# A minibinder against a Micromonospora family I36 peptidase inhibitor

The target was a Micromonospora protein of peptidase inhibitor family I36, and the sequence used may be one domain of it. The site was a patch of strands and adjoining loops, approached by a helical binder of 79 residues.

Target sequence: MSRRTIRRPVTVAAAAFTLVAAGGFVGPSPASAHWACGRKPPPDRDSTGGHYTRGVTEVMRSGSSTDCGGTGWTDADSPLDYHCYALNIHGYETWTYVVNTAGVGGWIRDDRLNDGGSRVWCPNQTV

Starting binder: MTKEELKKRFMEFVEELKKELPGKVSPEAMEAFFDGLKNRGASPEEIVREMLFNARAMKNKAIKEKLVDFLEEVLKELQ

Computed backbone of the complex, before any changes:
């Protein structure tokens, strides 16, 4: 008969907890680590290159959200250098910072990238 | 020409470009870059110059040629 060991890693990276006392509880919300619109580009932590978007022209944005304004275009034939990835502000989708061969850079949603984006987490993301 | 008139003309071109190059054009991506430049306070000429720089960097020849031709024409009208 096996015994189950309850192990709970207590470390939740970048987690923010909000509690409402006095008759109601709002459970802890995971902090969403994102890249704010217009923020300085993240450092190049992903040494890989030769990445591509899927099939259509894409807008590169000033942060990891569809609410951020466009900073440039790229197309499916343009090789991209990845820097790293971040979440959107809601924490449910990942975005990658990319730079094309002309030096134009910005954030693209990972589902628009052929390989699903960078696997390297960006440092110092906003919560 | 105002930014609003420029945007209308650009988006009309984008819709024609989408018909000509199905599966290669995202009107949303075209609009988002235009609006990003407009919202940062770019003038009509600055918008066209920045979009032209980006269009010239594209690698898909069909998209590049049509975008560059359109933007060069508009730039001449603004000067």

The site spanned the target's Gly55 to Arg61, Gly70 to Pro79 and Asn100 to Val104. At the start, several binder helices met the target's Trp73, while binder loops reached its Thr57 on one side and its Asp75 to Ser78 on the other. All structures and effects on binding described here came from computational prediction, not laboratory testing.

Each round edited the incumbent, meaning the best design so far, and was judged against it.

## Helix 2 and the binder's loops

Round 1 put arginine in place of the binder's Lys24 and threonine in place of Val25. Lys24 made a backbone-to-backbone hydrogen bond with the target's Thr57, and Val25 had no steady contact. With these edits, the target was predicted to be held much more weakly, and they were dropped. No reliable pose emerged, so neither edit could be singled out.

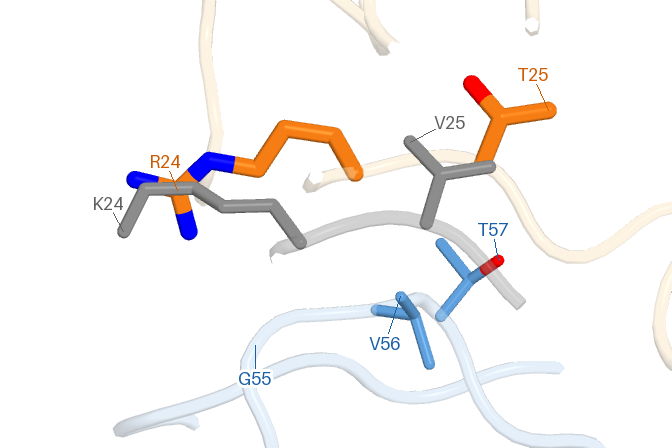
Arginine in place of Lys24 and threonine in place of Val25 near the target's Gly55, Val56 and Thr57, with old side chains gray, new ones orange and target residues blue. Only one of the repeated predictions is pictured each time, with dashes for its possible hydrogen bonds; the text follows the consensus of the predictions, so the two can differ.

Round 2 put leucine in place of both Phe33 and Gly36 on the binder's helix 2. Phe33 lay against the target's Thr71, Gly72 and Trp73, while Gly36 grazed its Gly69 and Gly70. Our model suggested that the pair greatly hindered recognition, and the incumbent stayed. Leu33 no longer reached the target's Thr71, Leu36 pressed on its Gly69 and Gly70, and the binder's Arg40 lost its hydrogen bond to the Gly70 backbone. A flat ring may cover this glycine-rich surface better, though crowding by Leu36 could also have contributed.

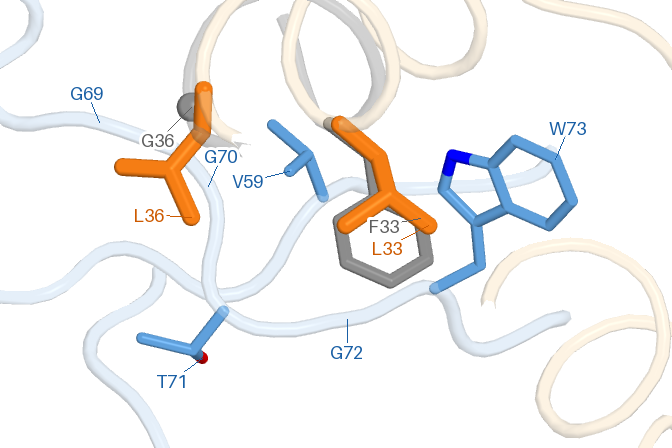
Leucines in place of Phe33 and Gly36, beside the target's Gly69 to Trp73.

Round 3 put glutamine in place of the binder's Glu28, which had no lasting contact, and glutamate in place of Lys59. That loop lysine hydrogen-bonded through its backbone to the target's Asp75 and rested on Asp77 and Ser78. Swapping these in left a weaker predicted binder, which was set aside. Glu59 kept the same contacts, but the binder's Ala32 lost a backbone bond to the target's Gly70. Repulsion between glutamate and the target's aspartates was a plausible cause, though untested on its own.

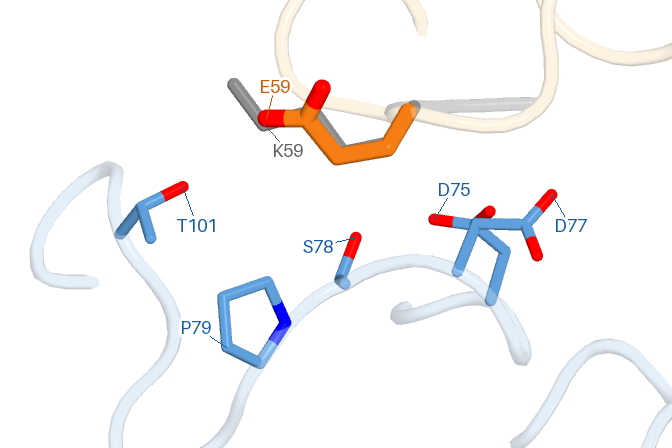
Glutamate in place of Lys59, near the target's Asp75, Asp77 and Ser78.

Round 4 put histidine in place of the binder's Phe33, which covered the target's Thr71 to Trp73, and asparagine in place of Lys59, beside the target's aspartates. The target was expected to be held more weakly, so neither edit was kept. His33 retained the ring's contacts and Asn59 traded the target's Asp77 for a bond to its Ala76 backbone, while the binder's Arg40 again let go of the target's Gly70. A more polar ring or the lost positive charge could have been responsible.

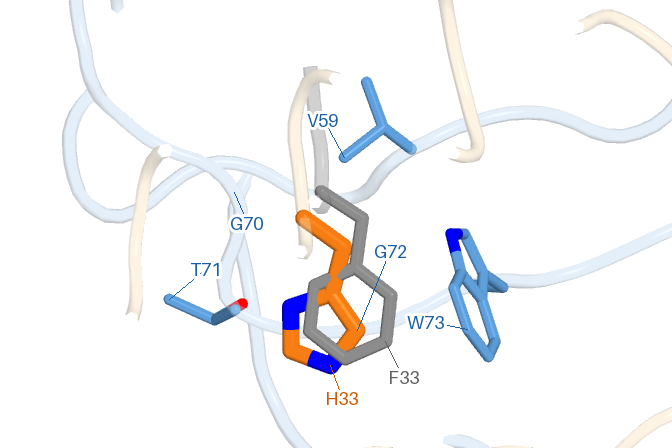
Histidine in place of Phe33, against the target's Thr71, Gly72 and Trp73.

Round 5 put asparagine alone in place of the binder's Phe33, over the same stretch of target strand. Our model indicated that this severely hindered recognition, and it was discarded. Asn33 gained a hydrogen bond to the target's Gly72 backbone but lost Thr71, and the binder's Ala29 lost its backbone bond to the target's Trp73. The new polar contact apparently could not replace a broad nonpolar face.

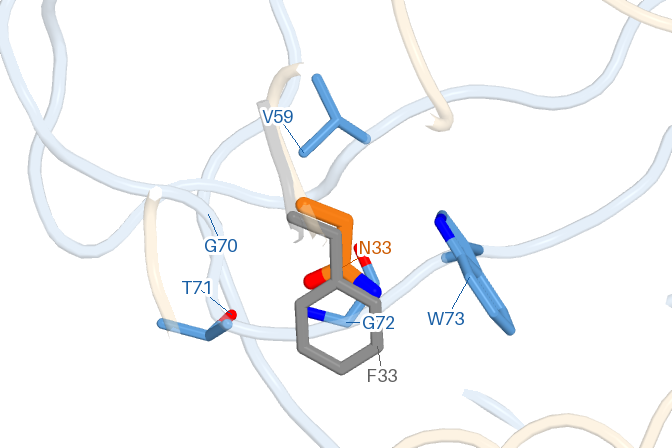
Asparagine in place of Phe33, with the target's Thr71, Gly72 and Trp73.

Round 6 put methionine in place of the binder's Ala29 and glutamate in place of Met30. Ala29 sat against the target's Glu58 and Val59 and bonded to Trp73, while Met30 touched the target's Thr57 and Trp73. The swap left a far weaker predicted binder and was not retained. The complex could not be placed with confidence. Added bulk in a close fit, or a charge beside the tryptophan, might each explain that.

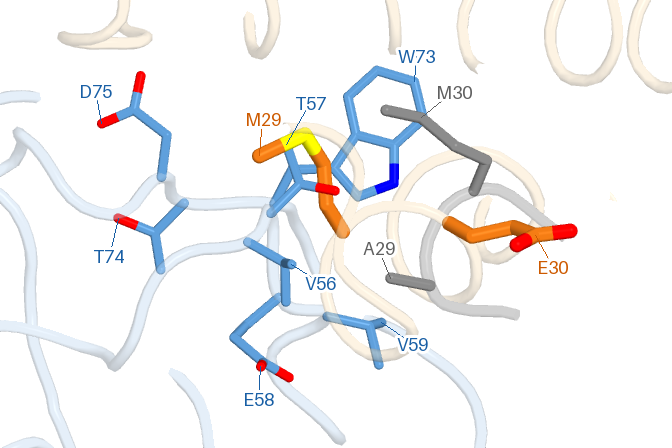
Methionine in place of Ala29 and glutamate in place of Met30, overlaid on the earlier design's pose near the target's Thr57 to Val59 and Trp73.

## Helix 3 and the surroundings of the target's Trp73

Round 7 put histidine in place of the binder's Asn54, a helix 3 residue hydrogen-bonded to the target's Trp73 backbone. The target was predicted to be held more tightly, and this design became the incumbent. His54 gave up that bond and settled against the target's Gly72 and Val104. The binder's Asn60 gained packing on the target's Asp77, while the binder's Ala32 lost its bond to the target's Gly70 and its Phe53 drew back from Val104. The ring probably filled the space between the target's strands better than the short amide had.

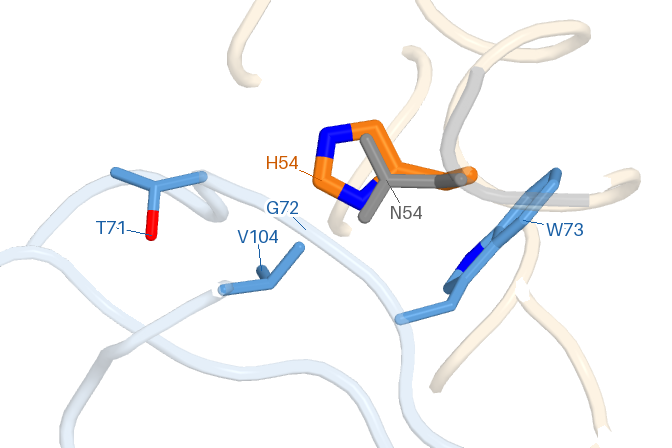
Histidine in place of Asn54, near the target's Gly72, Trp73 and Val104.

Round 8 tested histidine in place of the binder's Phe33, this time without a second edit. The phenylalanine still spanned the target's Thr71 to Trp73. Our model suggested that the edit strongly hindered recognition, and it was rejected. His33 hydrogen-bonded to the target's Trp73 but lost Thr71. As in round 5, a new hydrogen bond did not compensate, implying that the position needed size and hydrophobicity as well as a ring.

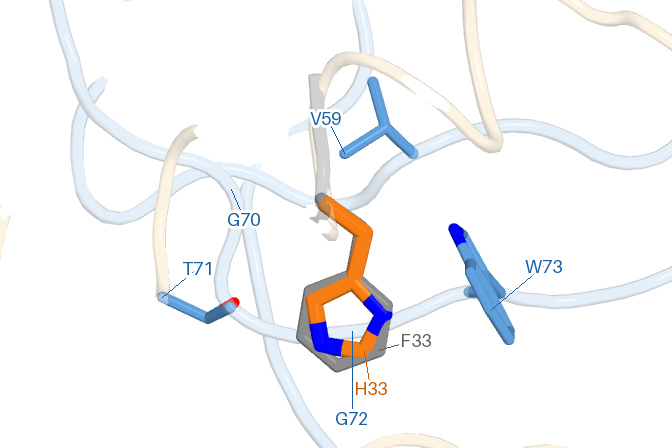
Histidine in place of Phe33, beside the target's Gly70 to Trp73.

Round 9 put arginine in place of the binder's Met58, a loop residue lying against the target's Trp73 and Asp75. Swapping it in left a much weaker predicted binder, and the incumbent stood. There was no dependable pose. Although arginine could in principle pair with the aspartate, its long, charged side chain may not have fitted beside the tryptophan.

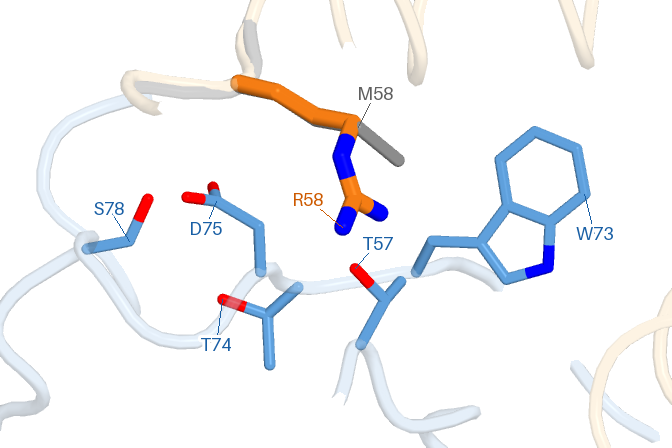
Arginine in place of Met58, overlaid on the earlier design's pose near the target's Trp73 and Asp75.

Round 10 put isoleucine in place of the binder's Phe10, which reached the target's Trp73 from helix 1, and tyrosine in place of His54, which touched the target's Gly72 and Val104. The predicted hold on the target became far weaker, and both edits were abandoned. No convincing complex formed in the model. Tyrosine may have been too large, or isoleucine may have disturbed the binder's core.

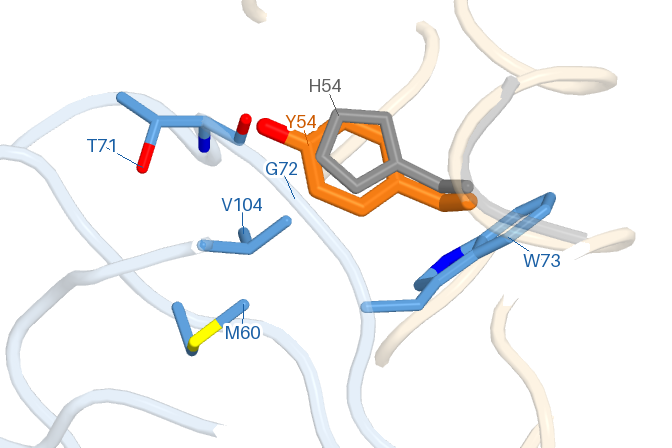
Tyrosine in place of His54, overlaid on the earlier design's pose near the target's Gly72, Trp73 and Val104.

Round 11 put isoleucine in place of the binder's Met51, another helix 3 contact with the target's Trp73. According to our model, this greatly hindered recognition, so methionine stayed. Ile51 still touched the tryptophan, and only the packing of the binder's Asn60 on the target's Asp77 disappeared. The contacts did not explain so large a loss, though a side chain branched next to the backbone may have fitted the helix poorly.

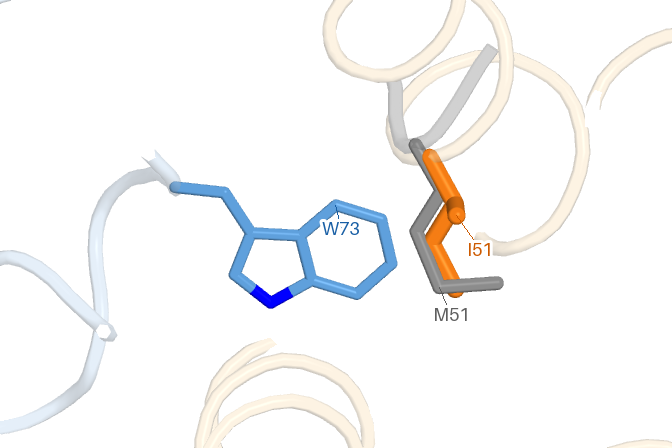
Isoleucine in place of Met51, next to the target's Trp73.

Round 12 put isoleucine in place of the binder's Phe53, by then only brushing the target's Val104, and serine in place of Met58, which lay against the target's Trp73 and Asp75. The swap left a stronger predicted binder, which became the incumbent. Ser58 hydrogen-bonded to the target's Asp75, and Ile53 just reached its Ala102. The binder's Ser26 engaged the target's Val56 and Thr57. The target's Trp73 gained packing from the binder's His54, but lost that from Phe10 and Met51 along with the bond from Ala29. Smaller side chains may have let the binder reseat itself, though the credit could not be divided between the edits.

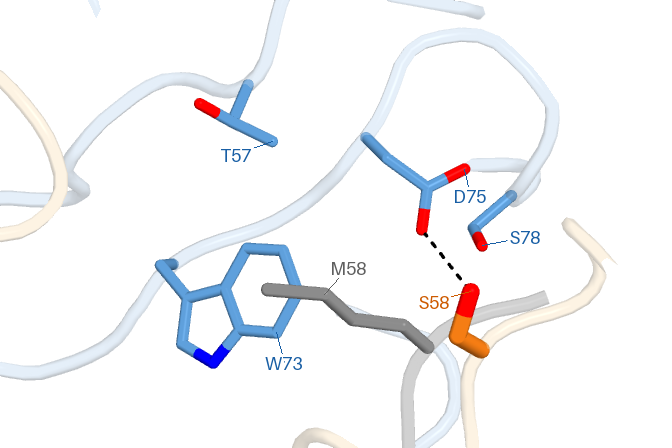
Serine in place of Met58, near the target's Trp73, Asp75 and Ser78.

## The flanks of the interface

Round 13 put isoleucine in place of both Val25 and Ala57 in the binder. Val25 skimmed the target's Val56 and Thr57, while Ala57 nestled against the target's Thr101 and Ala102, with a backbone hydrogen bond to Thr101. The target was expected to be held much more weakly, and the edits were dropped. Ile25 remained peripheral. Ile57 reached the target's Asn100 but lost the backbone bond, and the binder's Lys59 lost contact with the target's Thr101. Bulk at binder position 57 may have pushed this target loop away.

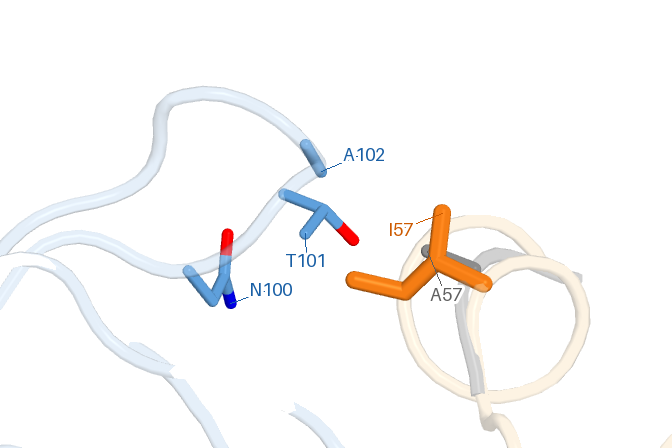
Isoleucine in place of Ala57, against the target's Asn100, Thr101 and Ala102.

Round 14 put glutamine in place of the binder's His54, which now touched the target's Gly72, Trp73 and Val104 and hydrogen-bonded to Asn100. Our model suggested that recognition was about unchanged, and histidine was retained. Gln54 kept the Asn100 bond and most of the packing, and added bonds to the backbone of the target's Thr71 and Trp73. The binder's Arg40 lost its bond to the target's Gly70. Similar reach and polarity, both shared with histidine, seemed to matter more than a ring.

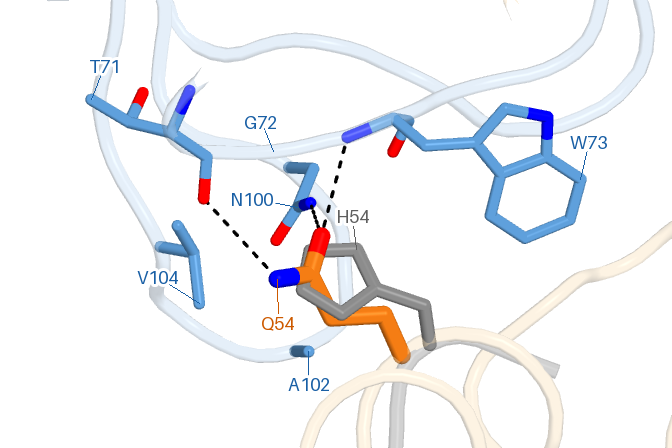
Glutamine in place of His54, among the target's Thr71 to Trp73, Asn100 and Val104.

Round 15 put phenylalanine in place of the binder's Leu37, barely in reach of the target's Gly70, and glycine in place of Ala57, seated on the target's Thr101 and Ala102. Swapping them in left a far weaker predicted binder, which was not kept. Its pose was too uncertain to interpret. Glycine may have removed useful packing and loosened helix 3, or the phenylalanine may have crowded its neighbours.

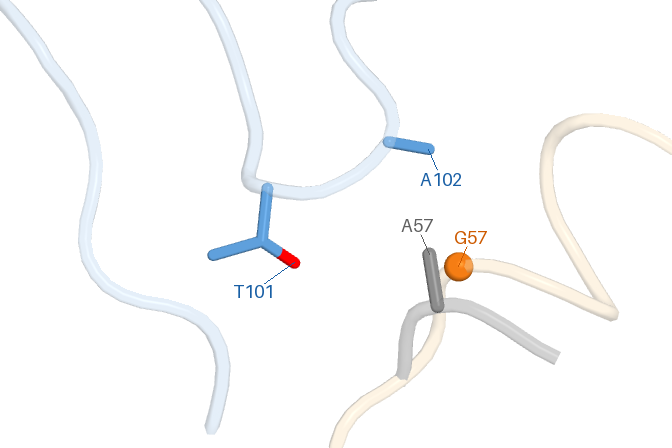
Glycine in place of Ala57, beside the target's Thr101 and Ala102.

Round 16 put histidine in place of the binder's Lys24, backbone-paired with the target's Thr57, and glutamine in place of His54, between the target's Trp73 and Asn100. The predicted hold on the target was much weaker, and the incumbent remained. His24 kept the backbone bond. Gln54 bonded to the target's Thr71 and Trp73 but not Asn100, and the binder's Ile63 lost contact with the target's Asp75. Since glutamine alone had been neutral, His24 or the combination was the likely cause.

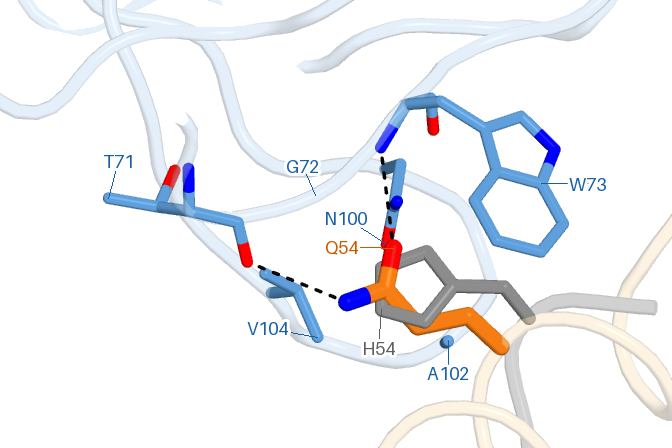
Glutamine in place of His54, with the target's Thr71, Trp73, Asn100 and Val104.

Round 17 put glutamine in place of the binder's Lys24, at the target's Thr57, and glycine in place of Ala29, which rested on the target's Glu58 and Val59. Our model suggested that these sharply hindered recognition, and they were discarded. No trustworthy pose was found. Losing either the lysine's charge or the alanine's helix-favoring methyl group could have mattered.

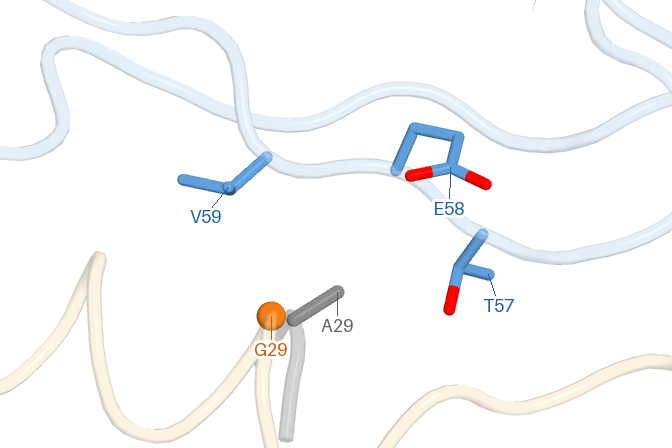
Glycine in place of Ala29, near the target's Thr57, Glu58 and Val59.

Round 18 put alanine in place of the binder's Val25, at the fringe of the target's Val56 and Thr57, and methionine in place of Phe33, over the target's Thr71 to Trp73. The swap left a much weaker predicted binder and was rejected. The model could not settle on a pose. This fitted the earlier losses at binder position 33, although a smaller residue at 25 might also have unsettled the loop.

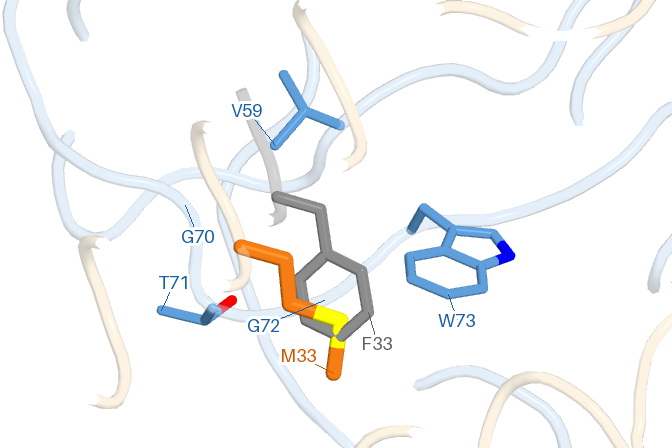
Methionine in place of Phe33, beside the target's Thr71, Gly72 and Trp73.

Round 19 put tyrosine in place of the binder's Lys24, whose backbone paired with the target's Thr57. The target was predicted to be held more weakly, so lysine stayed. Tyr24 preserved the pairing, but the binder's Ser26 lost its packing on the target's Val56, and small gains at the target's Trp73 and Asp77 did not make up for the edit. The side chain apparently mattered despite the backbone contact, perhaps by shaping the loop.

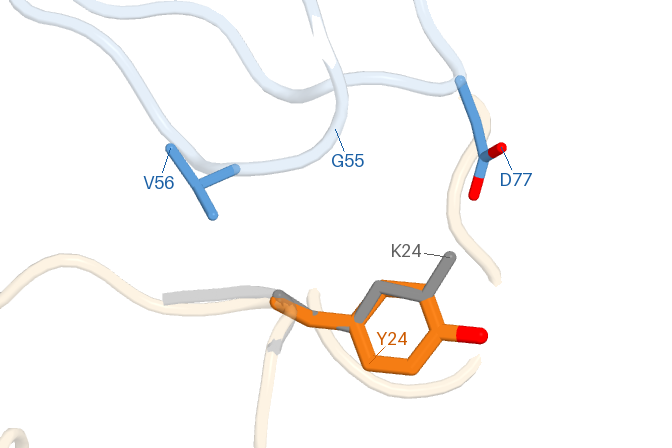
Tyrosine in place of Lys24, near the target's Gly55, Val56 and Asp77.

## The interface as a whole

The best design came from round 12, with histidine in place of Asn54, isoleucine in place of Phe53 and serine in place of Met58. It was predicted to bind far better than the start, with a confidently modelled interface.

Final binder: MTKEELKKRFMEFVEELKKELPGKVSPEAMEAFFDGLKNRGASPEEIVREMLIHARASKNKAIKEKLVDFLEEVLKELQ

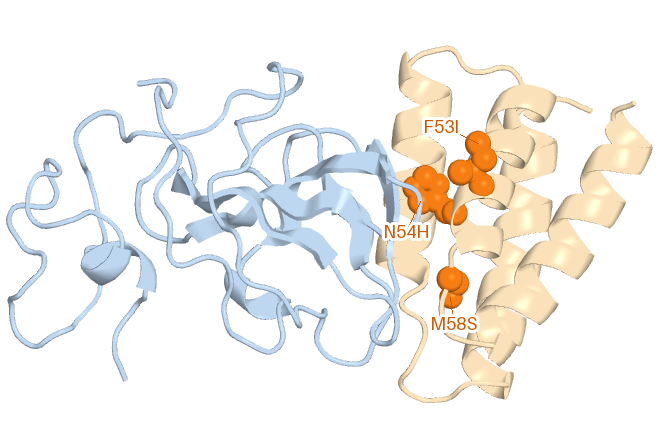
The whole final complex, with the target pale blue, the binder pale orange and side chains that differ from the start as orange spheres.

The predictions favored a nonpolar surround for the target's Trp73, supplied by the binder's Phe33, Ile63 and Leu67. Phenylalanine at binder position 33 covered the target's Thr71 to Trp73, and smaller polar replacements fared badly even when they added hydrogen bonds. Binder position 54 suited a medium-length polar side chain, histidine or glutamine, able to reach the target's Asn100 and Val104.

Around that center, the predictions favored small residues: alanine at binder positions 29 and 57, and serine at 58, facing the target's Asp75 and tested only together with Ile53. The edges were held by the binder's Lys24 and Ser26 at the target's Thr57, Arg40 at the target's Gly70, and Lys59 and Asn60 at the target's Ser78 and Asp77.

Single edits argued against tyrosine at binder position 24, isoleucine at 51 and arginine at 58. Paired edits gave less certain warnings against replacing either alanine with glycine or a bulky residue, and against an acid at binder position 59 beside the target's aspartates.